# Changing a minibinder against a putative RelE-like toxin

Target, a putative RelE-like toxin protein from Acetobacter: MSLYSVDMLDAAKKELAALPKTENNQIIKRLIKLQHNPHIPALALSGNLAGCYEIKLRTAGIRAVYSVDDGKMTLLVIAIGKRERKQVYKTASDRFNE

Starting binder: MTAIEKMIALAREEIRTSDDPDDIRKAKRLIKLLRKLKKGELTGKEKEELIGLIMWMVIDFEGEVDEKELDEIFDELVEMIKSQ

Folding the sequences together gives this model.
Amino acid sequence: MSLYSVDMLDAAKKELAALPKTENNQIIKRLIKLQHNPHIPALALSGNLAGCYEIKLRTAGIRAVYSVDDGKMTLLVIAIGKRERKQVYKTASDRFNE
Amino acid sequence: MTAIEKMIALAREEIRTSDDPDDIRKAKRLIKLLRKLKKGELTGKEKEELIGLIMWMVIDFEGEVDEKELDEIFDELVEMIKSQ
């Protein structure tokens, strides 16, 4: 039996650390649940982020974007940020496609 | 309440509280598939879709529900889906 490990880009680590404590904890709790099965079609993104997924904290207006490497059994957090003006998705796309 | 009715209640709460049209669409789809589960009318593709939407609800839900209870609802629903 295997759980996916959680890894984060250095920039995403900084973004997580910058969140208020409540939202930080909420992201971590969701990542822990996703370790059991990170491939959830209802969370899937499309377009330039095809192959990535999102976690939504709707009340806080925060999004986290992650990808999954099945070969390494790793969930990789790419970007965390506010949903406003789709900034987090543009950031994630730049990071994921580089 | 049955596991189906409990999950429908969670999905209805999502519809009432969300301002994201995609989340509302997902919650409405979840309710539709839960009703088909109750009737035993799910296709194989719909079973897979339903499991994914239930997991999405478990991940996305921000209300106050005991995490153990939510896991029990999930497990019961997956068992029902597989038994059809």

All structures and binding effects described here are predicted by computation, not measured in an experiment.

## 1. W56L

What does W56L, in helix 3 of the starting binder, do to predicted binding?

Result: It is expected to hurt, so the starting design remains the reference, the best design so far. W56 rests against target A42 and L43, whereas the leucine variant cannot be placed reliably. The smaller side chain may cover this patch too poorly.

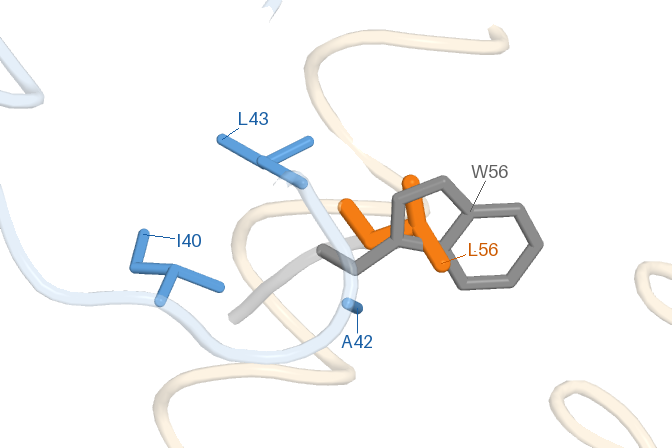
W56L beside target I40, A42 and L43, with the old side chain gray, the new one orange and target residues blue. Dashes in these pictures mark polar contacts in a single prediction; some don't hold up in repeat predictions, and the text doesn't count them.

## 2. D23W

How does D23W, in helix 2, fare?

Result: This variant is a poorer predicted binder and is dropped. D23 forms salt bridges with target K56 and R58. With tryptophan, no dependable binding arrangement emerges, plausibly because a bulky, neutral ring cannot replace that charge pairing.

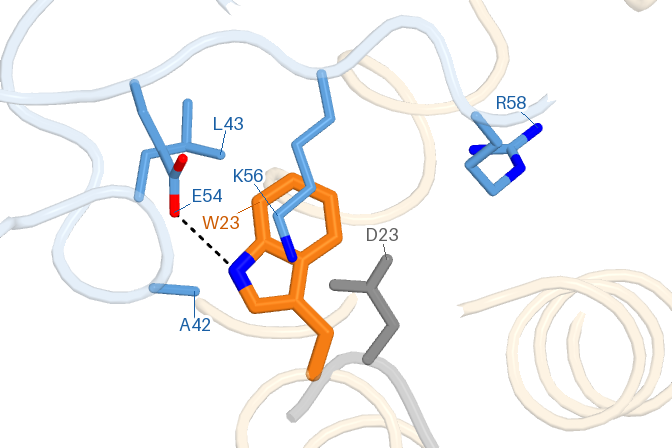
D23W with target A42, L43, E54, K56 and R58.

## 3. S18A/D20E

What follows from the loop changes S18A/D20E?

Result: Predicted affinity is about the same, and the reference stays. Binder position 18 has little target contact either way. E20 keeps the aspartate's salt bridges to target K56 and R63 and adds R83, but sits near the like-charged target E54. These effects, along with shifts elsewhere, may cancel.

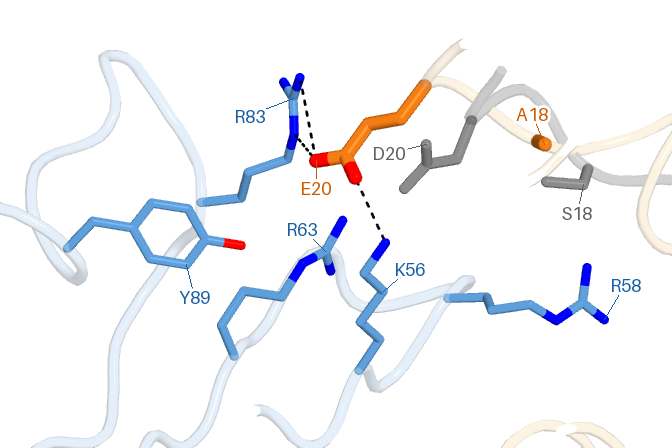
S18A/D20E with target K56, R58, R63, R83 and Y89.

## 4. D60M

Does D60M, in helix 3, alter the prediction?

Result: It is predicted to be harmless, but offers no clear gain and is not kept. A salt bridge to target R58 gives way to packing against K56 and R58. Their long side chains offer nonpolar surface, which may compensate.

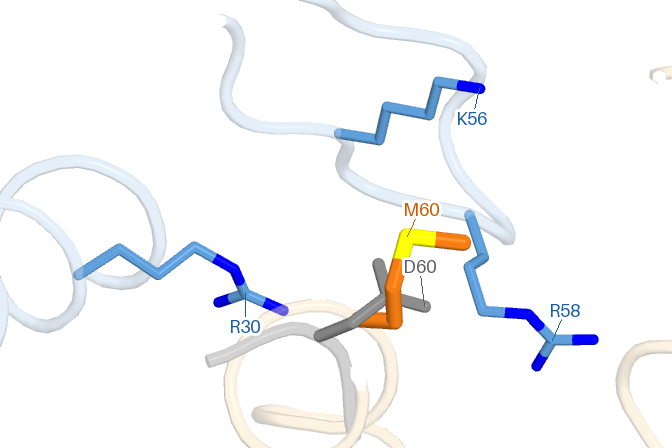
D60M with target R30, K56 and R58.

## 5. G52S

What happens with G52S in helix 3?

Result: Predicted affinity is much higher, and this variant becomes the reference. Glycine only grazes target I40 and A42, while serine fits against P41 and hydrogen-bonds to the A42 backbone. A small polar side chain appears to anchor the helix here.

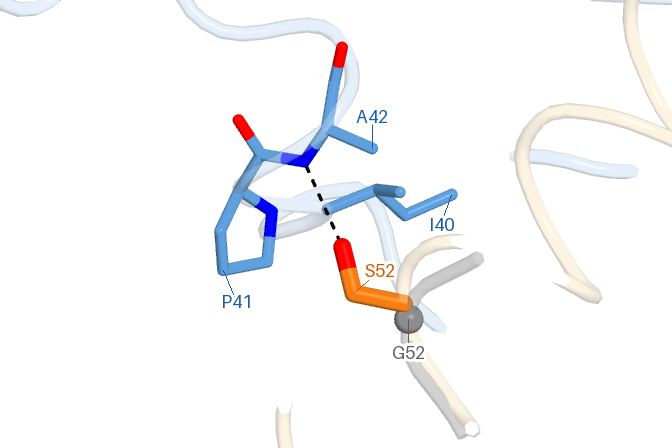
G52S with target I40, P41 and A42.

## 6. D60E/F61L

How does D60E/F61L, in helix 3, compare with the new reference?

Result: The pair is predicted to be harmful and is discarded. Position 60 goes from marginal contact to a salt bridge with target R58 and a backbone hydrogen bond to R30; position 61 still only skims R30. Binder E62, however, loses packing against target L57 and R58 and its bond to the R58 backbone. Neither change can be blamed individually.

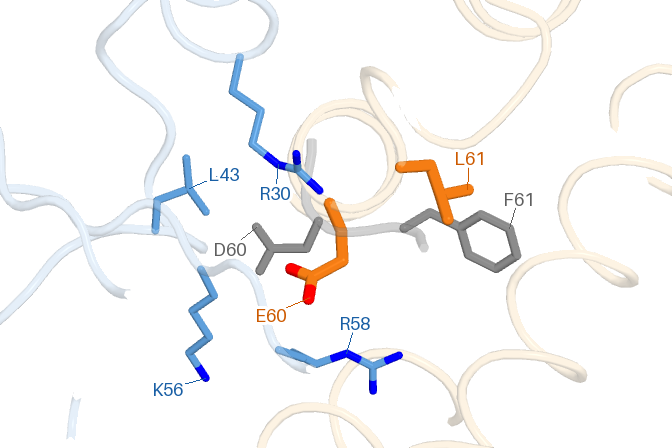
D60E/F61L with target R30, L43, K56 and R58.

## 7. E62M

What is the effect of E62M, in the loop after helix 3?

Result: It is expected to help and joins G52S in the reference. Glutamate contacts target L57, R58 and T59. Methionine instead lies against target K29 and R30, probably using their hydrocarbon stems, and its backbone hydrogen-bonds to R30. Elsewhere, binder M55 gains packing against target K33, and salt bridges rearrange.

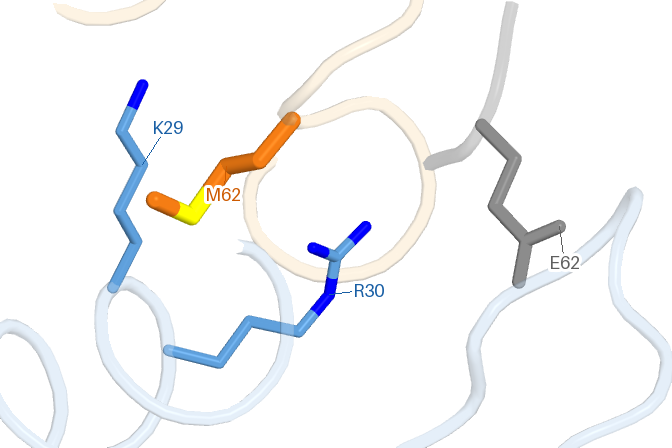
E62M with target K29 and R30, the old binder superimposed on the new pose.

## 8. D19R/D23M

Where does D19R/D23M, in a loop and helix 2, leave the design?

Result: It is less likely to bind, by the model, so the reference stands. R19 loses the aspartate's salt bridge to target R83, and M23 trades a bridge to target K56 for packing against K56 and R58. Nearby binder acids form new bridges, but removing negative charge probably suits this basic patch poorly. The separate effects are unresolved.

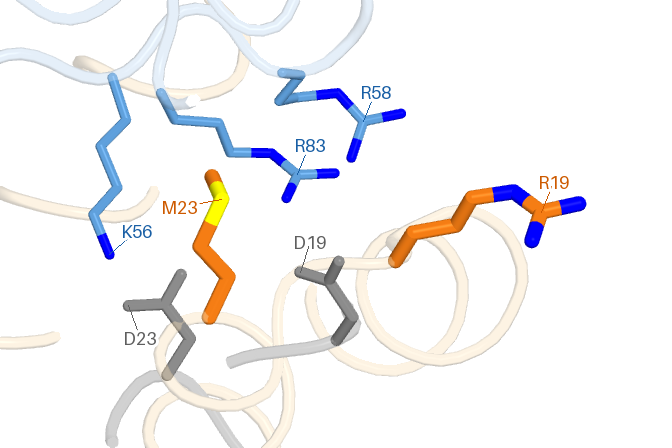
D19R/D23M with target K56, R58 and R83.

## 9. I59D/E67Y

What comes of I59D/E67Y, in helices 3 and 4?

Result: Predicted affinity is far lower, and neither change is kept. I59 nestles against target R30 and L34, while E67 hardly reaches target K29. The variant has no reliable modelled placement. Burying a charge at position 59 is a plausible cause, though the tyrosine may contribute.

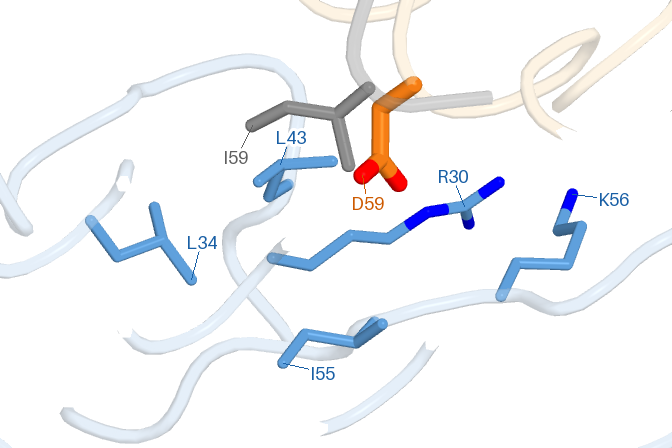
I59D with target R30, L34, L43, I55 and K56.

## 10. I59L/E67D

What comes of I59L/E67D at the same positions?

Result: This is a better predicted binder, and both changes enter the reference. L59 retains packing and a backbone hydrogen bond with target R30, and touches L43 in place of L34. D67 turns a glancing contact with target K29 into a salt bridge. Either change, or both, could explain the gain.

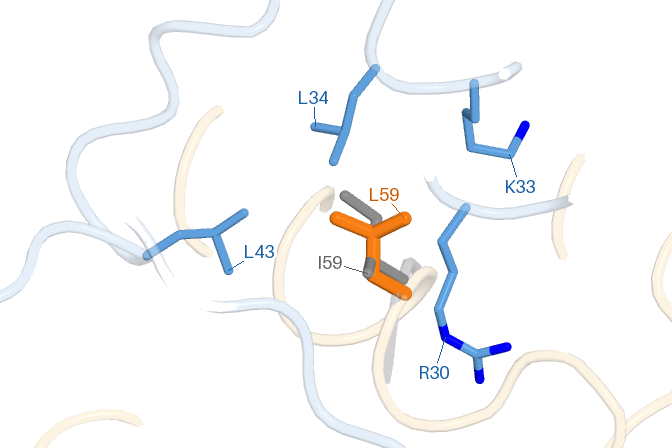
I59L with target R30, K33, L34 and L43.

## 11. G44P

How does the design respond to G44P in helix 3?

Result: Predicted affinity is essentially unchanged, and the reference keeps glycine. Neither residue makes lasting contact with the target, which may explain why even the rigid proline is tolerated.

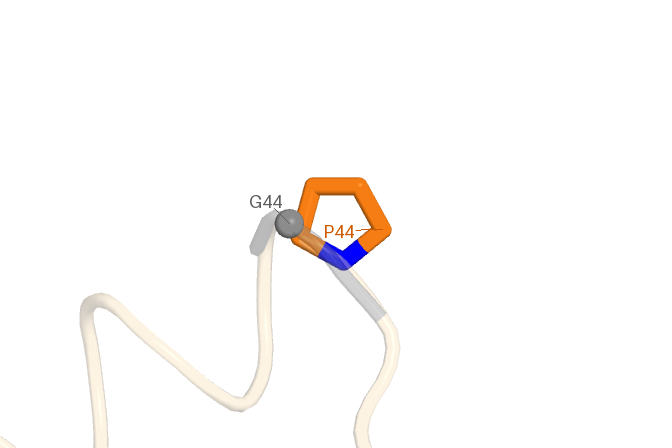
G44P, with no target residue near enough to draw.

## 12. E76N

What does E76N do in helix 4?

Result: It is expected neither to help nor to hurt, and is not carried forward. Neither side chain engages the target consistently, so this negative charge seems dispensable.

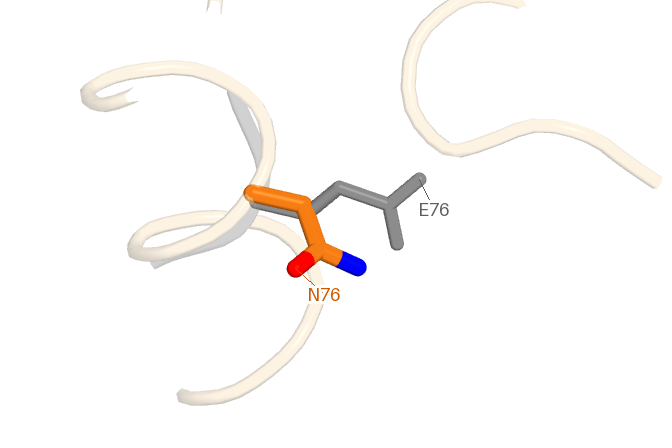
E76N, with no target residue within drawing range.

## 13. F61H

How does F61H, in helix 3, compare with the reference?

Result: Predicted affinity is lower, so F61 stays. Phenylalanine lies against target R58, while histidine holds no steady contact. Salt bridges around target K56 and R58 also reshuffle. The smaller, more polar ring seems a weaker partner for arginine.

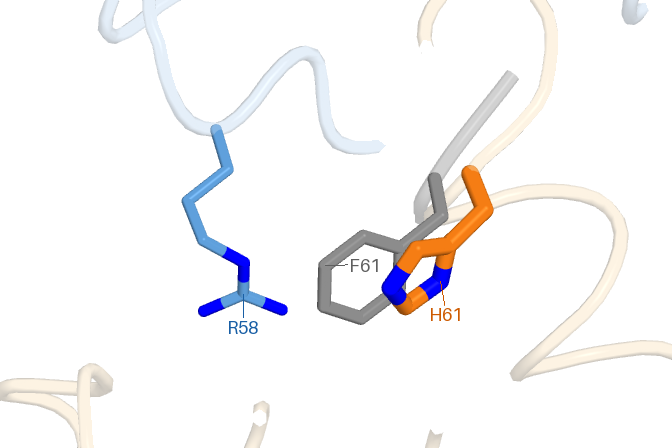
F61H with target R58.

## 14. F61L

What about F61L on its own?

Result: The change is predicted to be harmful and is set aside. Leucine only brushes target R30 and R58, and binder T17 loses its hydrogen bond to target R58. Hydrophobicity alone appears insufficient; the flat phenyl face may be what matters.

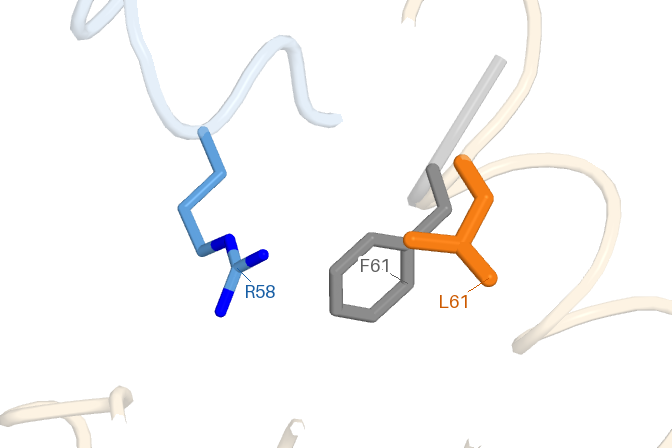
F61L with target R58.

## 15. S52T

What happens with S52T in helix 3?

Result: The variant is less likely to bind, by the model, and serine is retained. Threonine preserves the contact with target P41 and the bond to the A42 backbone, and adds packing against A42. The contacts do not explain the decline, though the extra methyl group might crowd the site.

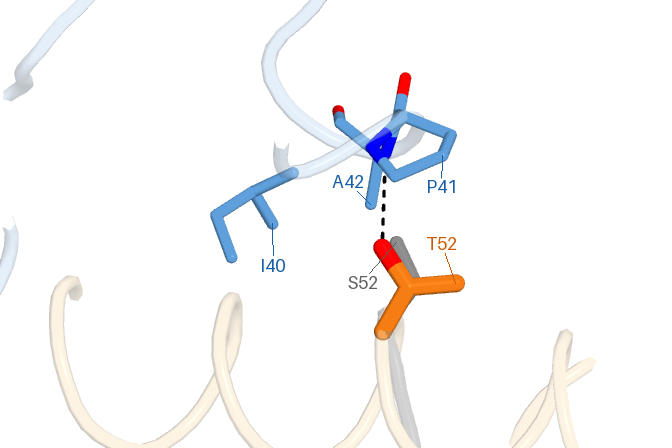
S52T with target I40, P41 and A42.

## 16. M62T

How does the loop change M62T fare?

Result: It is expected to hurt greatly, so methionine stays. Both residues touch target K29, R30 and K33 and make a backbone hydrogen bond to R30, but binder L59 loses contact with target L43. The short, branched threonine may shift neighboring packing, although the contacts hardly account for so large a drop.

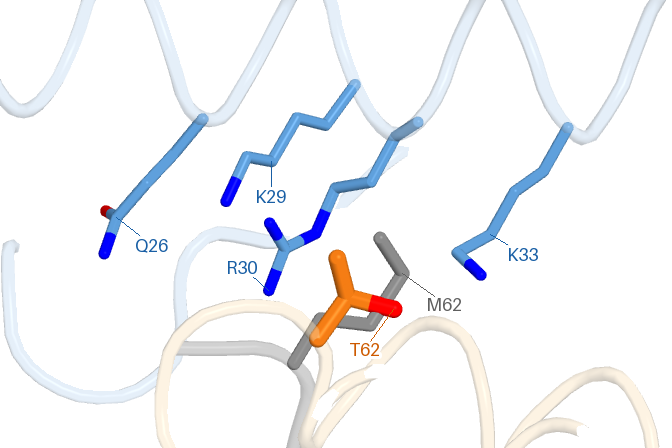
M62T with target Q26, K29, R30 and K33.

## The final design

The best design overall carries G52S/I59L/E62M/E67D. It is a far better predicted binder than the start, with a confidently modelled interface.

Final sequence: MTAIEKMIALAREEIRTSDDPDDIRKAKRLIKLLRKLKKGELTGKEKEELISLIMWMVLDFMGEVDDKELDEIFDELVEMIKSQ

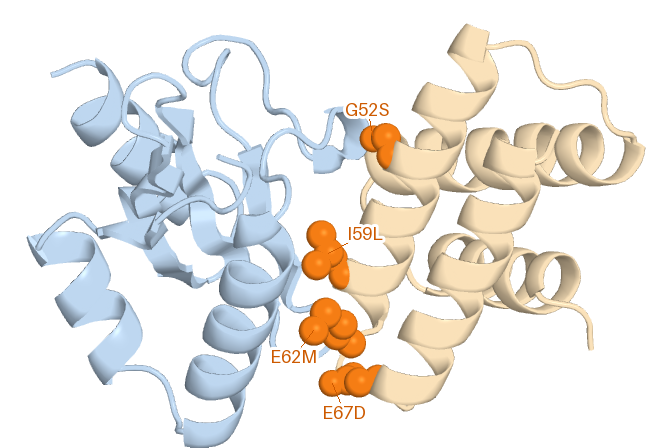
The final complex, with the target pale blue, the binder pale orange and side chains that differ from the start as orange spheres.

## What this target wants from a binder

The predictions favor close packing by binder helix 3 and the following loop. They prefer a small serine at 52 to bond with the target A42 backbone, a large tryptophan at 56 over target A42 and L43, and a nonpolar residue at 59 against target R30 and L43. Phenylalanine at 61 suits target R58, and a long, flexible methionine at 62 suits target K29, R30 and K33.

Around this core, the predictions favor acids facing the target's basic residues. Binder E14, D23, D60 and E64 pair with target K56 or R58, while binder D19, D67 and D71 pair with target R83, K29 and K33, respectively. Not every acid is needed, since position 60 tolerates methionine, and the support for L59 and D67 comes only from their combination.

The predictions argue against leucine at 56, tryptophan at 23, histidine or leucine at 61, and threonine at 52 or especially 62. They also disfavor D60E/F61L, D19R/D23M and, strongly, I59D/E67Y. The changes at 44 and 76, which lack steady target contact, offer no predicted gain.